# A minibinder against a Bacteroidota thiol-disulfide isomerase

The surface covered by this binder, on a thiol-disulfide isomerase from Bacteroidota, runs from a helix across the end of a strand to neighbouring loops. It presents a tryptophan, several phenylalanines and a methionine among polar and charged side chains.

Target sequence: MKKSLFLLLVLSHSVAFSQEWHTDFDAAKKQAAETGKKILLVFSGPEWCGNCTKLDTLVWDSPEFKAEAEKSWVLLRADFAQKKGMPEPVDVNETKMILTEKYNRDGFFPYIVLLDKTGKRLGRTGYENFATVAEYIKLFKTMPM

The starting design had 77 residues and laid its second helix across this surface, with its third helix along one edge.

Starting sequence: MSPAEALEKKKKEARKRLEKIRKKVSKFSDKEKRQALASFMTDVYLDYGELKENGVPLEEIREFFDKKIEEAKEALQ

Co-folded model of the target and the binder:
Amino acid sequence: MKKSLFLLLVLSHSVAFSQEWHTDFDAAKKQAAETGKKILLVFSGPEWCGNCTKLDTLVWDSPEFKAEAEKSWVLLRADFAQKKGMPEPVDVNETKMILTEKYNRDGFFPYIVLLDKTGKRLGRTGYENFATVAEYIKLFKTMPM
Amino acid sequence: MSPAEALEKKKKEARKRLEKIRKKVSKFSDKEKRQALASFMTDVYLDYGELKENGVPLEEIREFFDKKIEEAKEALQ
């Protein structure tokens, strides 16, 4: 009886896993179609991009953003933070090329784009200097075309 | 480094990358062509970002680098 109750409690407390950032555009679109969520695409630059680092530590890594993302978005990342001696696979580089040419032709870093499941752009924003994660979440939900 | 000096440095580097591609492209497989194009365009987009951070006007960046993207696409098609 206690073991069965413990098992039920564990099952009732099964937590939806925090999703990882996709680097594969087709996989992100497939998950968007399966879940009914929009895609939040983030272009992040290398170490010279101070605002990229700021978003990494204050927003993307925050518990508040992660909890909201589980409900609101499929996460897709075009990460240009190349490290010396760590070459990326060809398909990752091709995906970054395709995404950047389509959505970020002028090379803004950081840059955030909202897409539907087909890859149609619904909204976009550059860097904003907000004090709270909640302000960033609101921006990502309401950013203009 | 001044914005003009930063721009000239990146232009020189991009010309060298494209020259290397042109010298080797006759030996590339279709996969190697795709790989070379993806790498070249990735470097261009990073140069866009870095040059803007250094105060180079976007129009000056576009004028040179958009042309280099088209040249790379032609060389690697």

Every structure and binding effect described here was predicted by computation, not measured. Each mutant was built on the current lead, the best design up to that point, and compared with it. Mutations always refer to the binder.

## 1. L58M+R62I

L58M+R62I was likely a major setback. In the starting design, binder L58 rested against target D106, and binder R62 formed a salt bridge with the same aspartate. The mutant could not be placed reliably on the target. Isoleucine cannot pair with a carboxylate, a plausible cause, although the effects of the two mutations could not be separated.

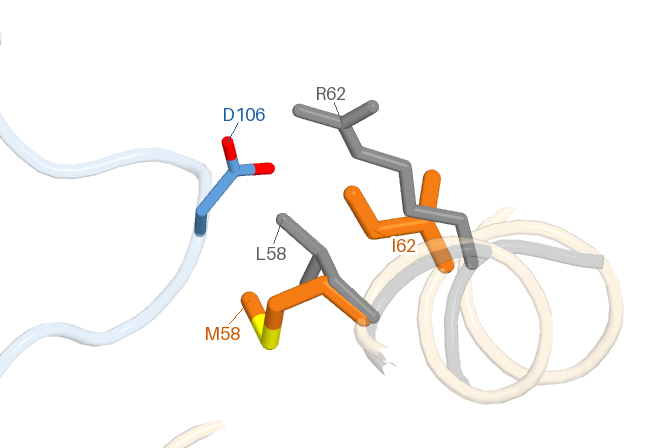
L58M+R62I overlaid on the earlier pose near target D106, with old side chains in gray, new ones in orange and the target's in blue. Here and below, any dashes link polar atoms that lie close in one sampled model; a bond that most other predictions lack is treated as absent in the text.

## 2. E50D

With E50D, predicted binding came out far weaker than for the current lead. Binder E50 had lain against target W48, and the mutant had no convincing bound arrangement. Aspartate keeps the charge but is a methylene shorter, which suggested that reach mattered here.

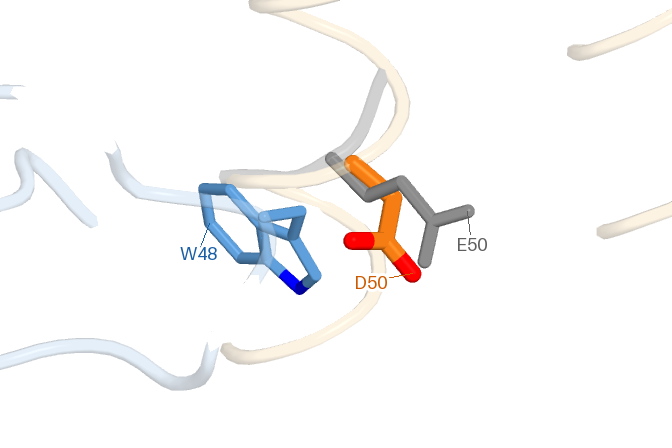
E50D overlaid on the earlier pose, with target W48.

## 3. D66E

Had the binder taken on D66E, the expected result would have been a large loss of binding. Binder D66, on the third helix, only grazed target R105. A longer acid might seem suited to reaching that arginine, yet the mutant's placement became uncertain. So faint a contact did not explain the loss.

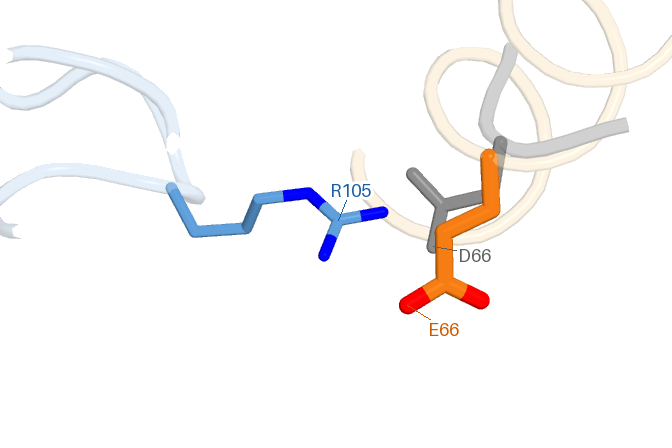
D66E overlaid on the earlier pose, with target R105.

## 4. L37Q

L37Q was likely an improvement, and the mutant became the current lead. Leucine and glutamine alike just brushed target M97 from the second helix. The gains lay nearby, where binder M41 now met target E101 and binder T42 met target N93 and K96. A polar residue at this margin may have let the helix settle differently.

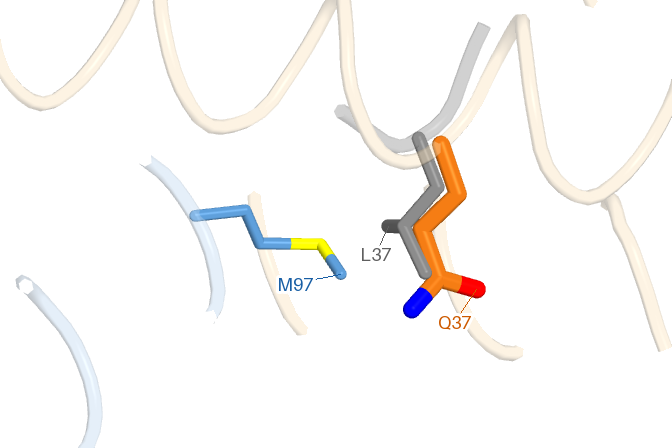
L37Q beside target M97.

## 5. E50A

With E50A, computed binding fell far below that of the current lead. In that design, binder E50 leaned on target W48 and also reached target Q82, with which it formed a hydrogen bond. The mutant gave no dependable complex, presumably because a methyl group offered little packing and no hydrogen bond.

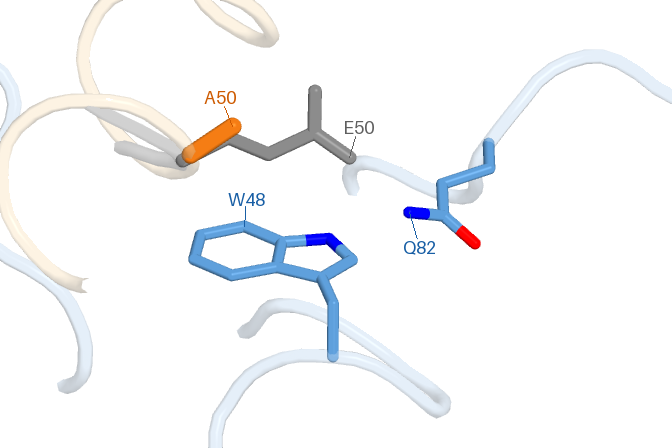
E50A overlaid on the earlier pose, with target W48 and Q82.

## 6. E50V

Adopting E50V was predicted to cause a severe loss of binding. No trustworthy pose remained to show what became of the contacts with target W48 and Q82. Aspartate, alanine and valine are all shorter than glutamate, so the position appeared to need a long side chain with a polar tip.

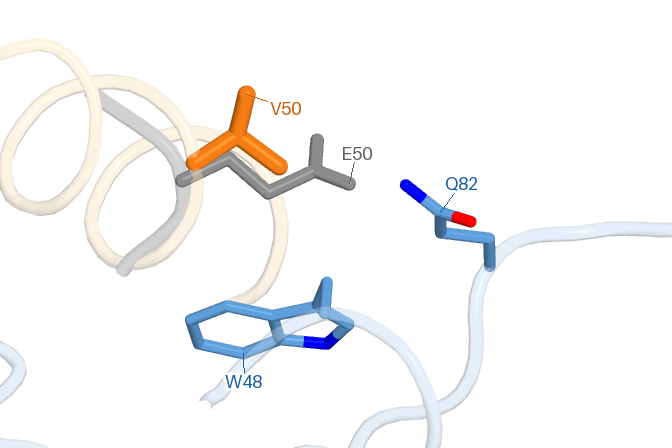
E50V overlaid on the earlier pose, with target W48 and Q82.

## 7. T42N+E53Q

T42N+E53Q was likely a large improvement, and both mutations joined L37Q in the current lead. Binder T42 had simply nestled against target N93, K96 and M97. Asparagine stayed against K96 and M97, reached target F80, and hydrogen-bonded to N93 and to the backbone of N93 and M97. Binder S39 also gained a hydrogen bond to target N93, while binder A38 slipped off that residue.

Farther along the helix, binder Q53 stayed against target W48 and bonded to its backbone, whereas the glutamate had bonded to the backbone of target G50. An amide can both donate and accept hydrogen bonds, which makes the network around binder N42 an attractive explanation, but neither mutation was tested alone.

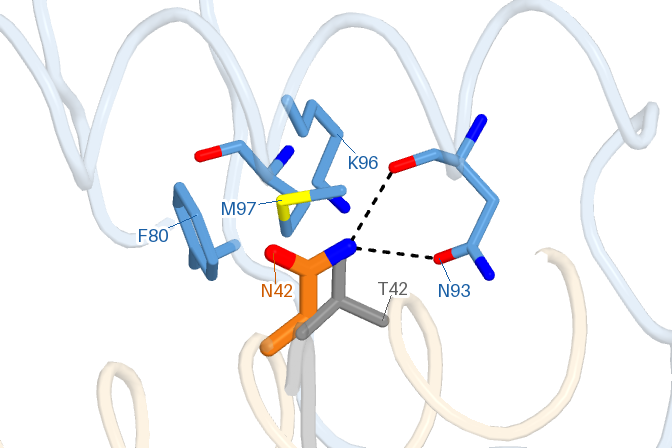
T42N among target F80, N93, K96 and M97.

## 8. N42Y

With N42Y, modelled binding came out much weaker than for the current lead. Binder N42 had fitted between target F80 and the helix bearing N93 and M97, and the tyrosine mutant had no well-defined position on the target. The ring was probably too large for that space and unable to reproduce the amide's hydrogen bonds.

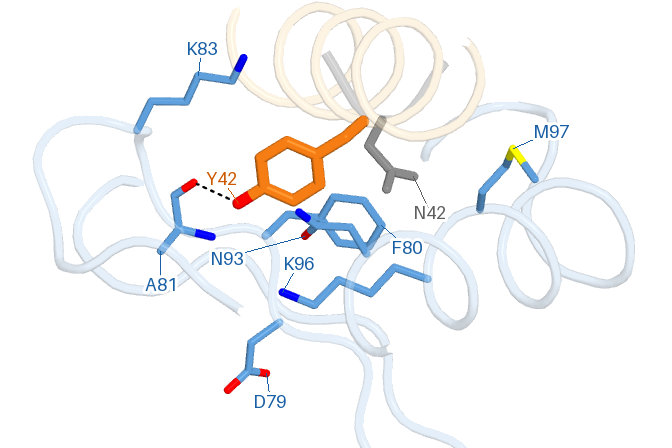
N42Y with surrounding target residues, including F80, N93, K96 and M97.

## 9. N42M+K52Y

Had the binder acquired N42M+K52Y, the predicted result would have been a steep loss of binding. Methionine removed the amide with which binder N42 held target N93 and M97. Tyrosine replaced binder K52, which had bonded to the backbone of target D106 and G107 while lying against F108. The mutant did not dock convincingly, and either change could have been responsible.

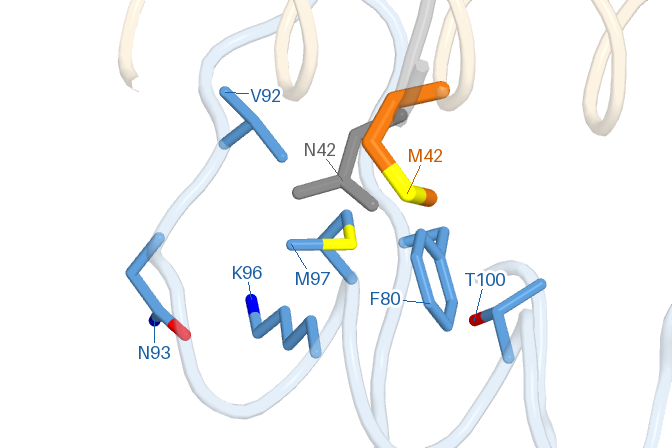
N42M with nearby target residues, including F80, N93, M97 and T100.

## 10. R62H

R62H was likely a serious setback. It removed the arginine that paired with target D106, and the binder's placement became unreliable. Histidine is shorter and mostly uncharged at neutral pH, so this single mutation pointed to the salt bridge as an important anchor for the third helix.

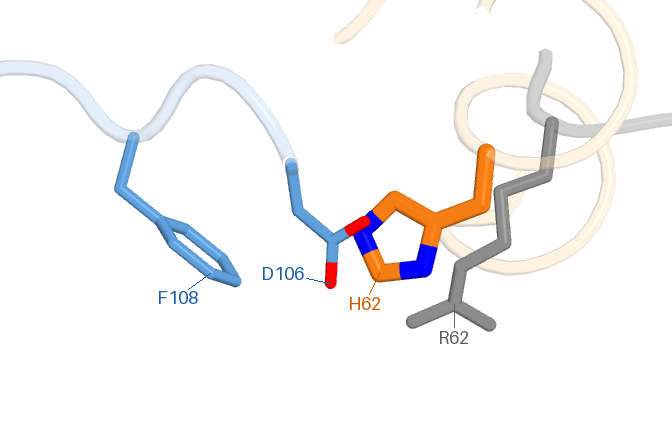
R62H overlaid on the earlier pose, with target D106 and F108.

## 11. N42W

With N42W, predicted binding dropped far below that of the current lead. No credible complex emerged to replace the asparagine's contacts with target F80, N93, K96 and M97. Like tyrosine and methionine, tryptophan is bulkier and lacks the amide, consistent with a site that preferred a compact polar residue.

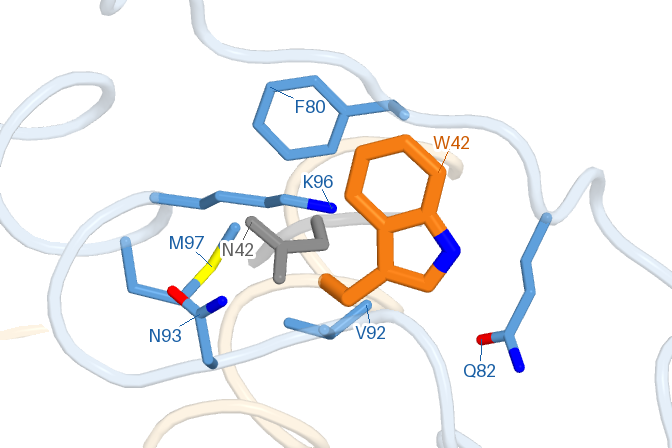
N42W with nearby target residues, including F80, Q82, N93 and M97.

## 12. Q35M

Taking on Q35M was expected to weaken binding greatly. Binder Q35, early in the second helix, had rested on target V90. Methionine would seem a reasonable partner for valine, yet the mutant could not be positioned with any certainty. The contact offered no clear reason.

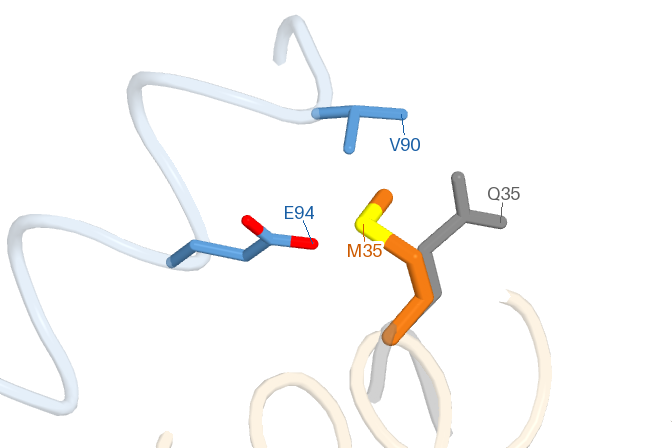
Q35M overlaid on the earlier pose, with target V90 and E94.

## 13. D43S

D43S was likely a large step backward. Binder D43 had made no persistent contact with the target, so the contacts did not explain why the serine mutant lacked a reliable pose. A longer-range role for the negative charge was possible but unproven.

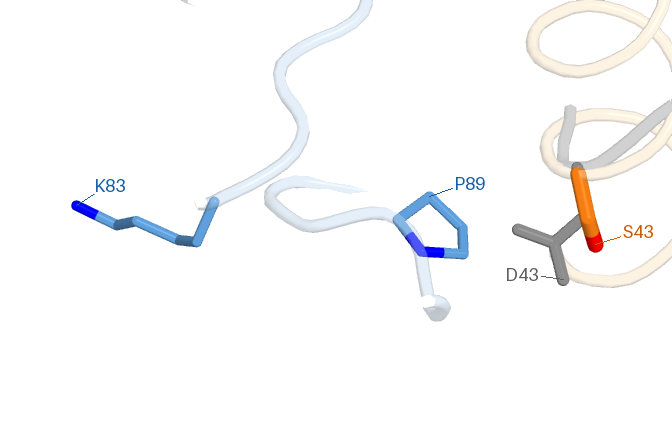
D43S with target K83 and P89.

## 14. D43P

With D43P, computed binding came out far weaker than for the current lead. Again there was no lasting contact to lose, and again the complex was poorly defined. Proline may have distorted the second helix, but serine had also fared badly, so losing the aspartate could have been enough.

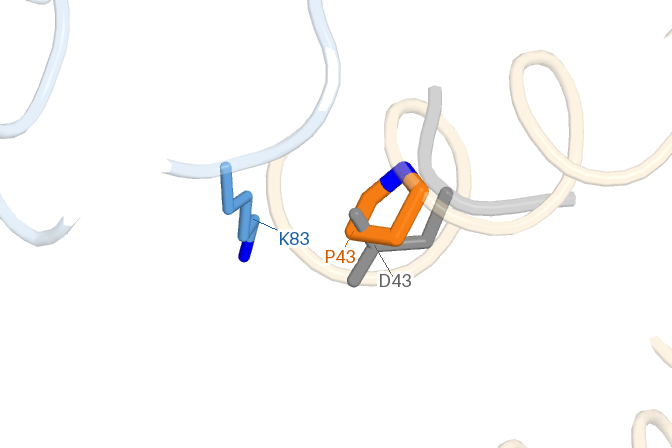
D43P overlaid on the earlier pose, with target K83.

## 15. Q53G+L58K

Had the binder taken on Q53G+L58K, the modelled result would have been a heavy loss of binding. Binder Q53 had engaged target W48, and binder L58 had sat against target D106. The mutant found no dependable seat, even though lysine might have paired with that aspartate. Glycine removes the side chain and tends to loosen helices, but the blame could not be assigned to either mutation.

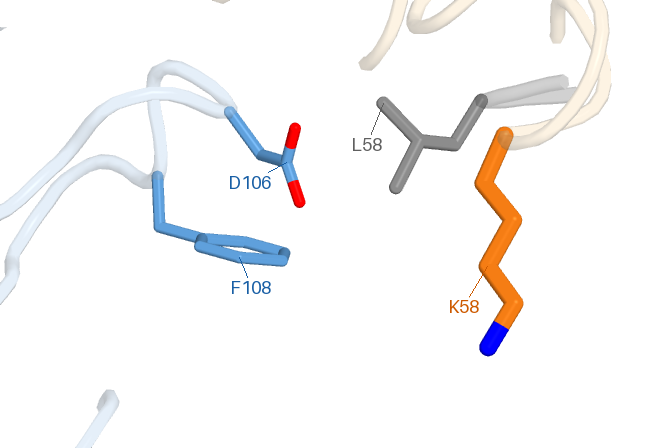
L58K overlaid on the earlier pose, with target D106 and F108.

## 16. G49L

G49L was likely a major setback. Binder G49 had made only glancing contact with target W48, G107 and F109, and with leucine the bound arrangement became doubtful. The absence of a side chain probably allowed the second helix to approach these loops closely.

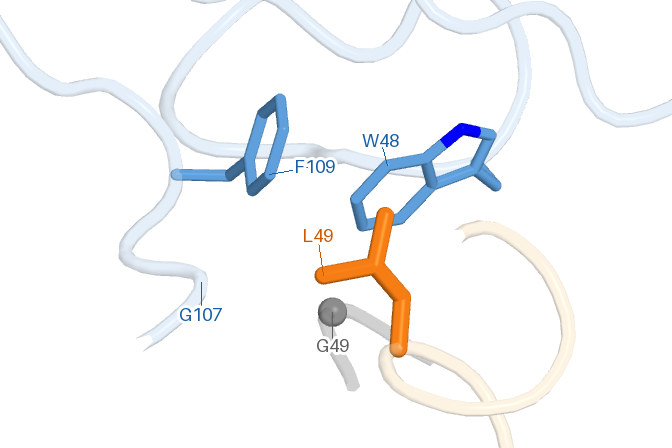
G49L among target W48, G107 and F109.

## 17. K52Q

With K52Q, predicted binding came out stronger than for the current lead, and the mutation was carried forward. Glutamine preserved the lysine's hydrogen bonds to the backbone of target D106 and G107, along with its contact with F108. Binder L58 now reached F108 as well, and binder Q53 moved its backbone hydrogen bond from target W48 to F109. The loop apparently needed a donor but no positive charge, and the shorter side chain may have let its neighbours fit better.

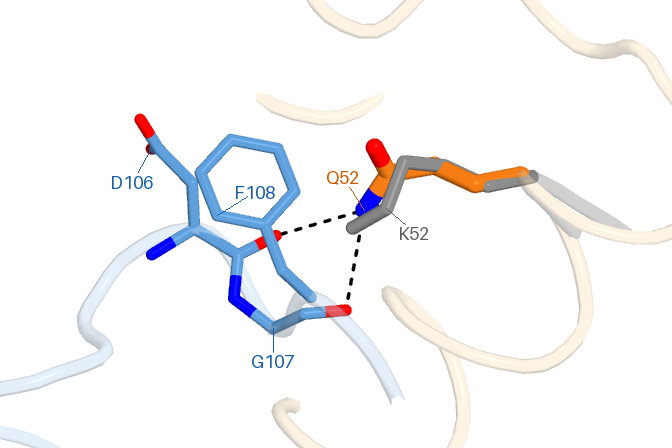
K52Q beside target D106, G107 and F108.

## 18. L58F+R62H

Adopting L58F+R62H was predicted to bring a large loss of binding. Binder F58 still touched target D106 but lost the leucine's contact with F108, and binder Q52 came away from F108 too. Binder H62 gave up the salt bridge to target D106 and found no regular partner. R62H had already been very damaging alone in an earlier lead, so the phenylalanine's share was unclear.

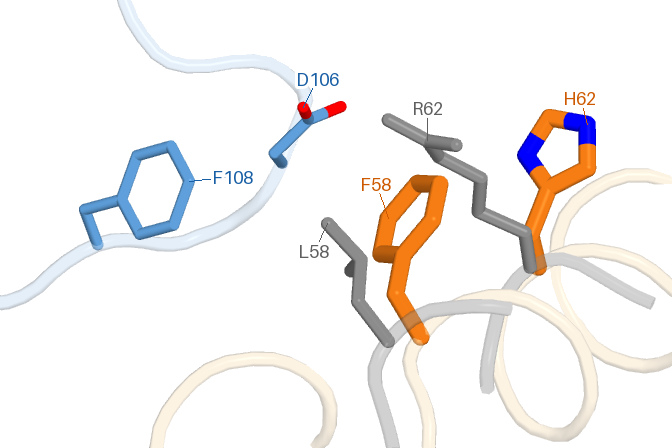
L58F+R62H with target D106 and F108.

## The best design and what the target favors

The best design carried L37Q+T42N+K52Q+E53Q. It had a confidently modelled interface and was predicted to bind far better than the starting design.

Final sequence: MSPAEALEKKKKEARKRLEKIRKKVSKFSDKEKRQAQASFMNDVYLDYGELQQNGVPLEEIREFFDKKIEEAKEALQ

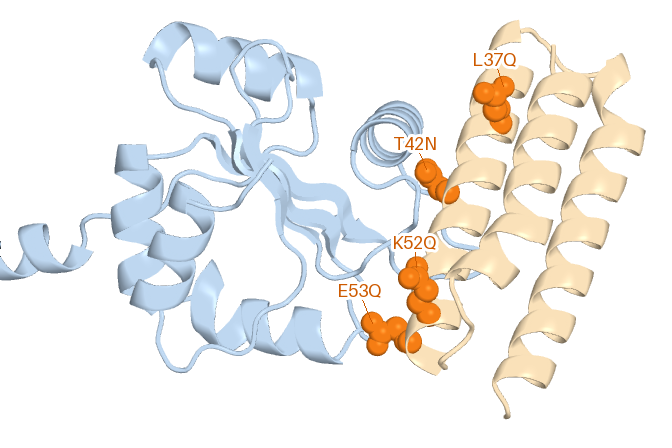
The whole final complex, with the target in pale blue, the binder in pale orange and side chains that differ from the start as orange spheres.

The second helix carried most of the interface. Binder A38 and M41 covered target M97, binder Y45 and L46 met target F80, and binder Y48 lay against target D106, though none of these was varied. On the third helix, binder R62, D66 and K73 formed salt bridges with target D106, R105 and E101, respectively.

The predictions favored neutral amides where the target offered backbone to bond with: asparagine at binder position 42 against the target helix, and glutamines at 52 and 53 against the target loop from D106 to F109, with the gain from 42 and 53 seen only as a pair. They also favored glutamine at binder positions 35 and 37, glycine at 49, leucine at 58, aspartate at 43 and 66, and a glutamate at 50 long enough to reach target W48 and Q82. They argued against bulk at binder positions 42 and 49, a shorter side chain at 50, and giving up the arginine at 62.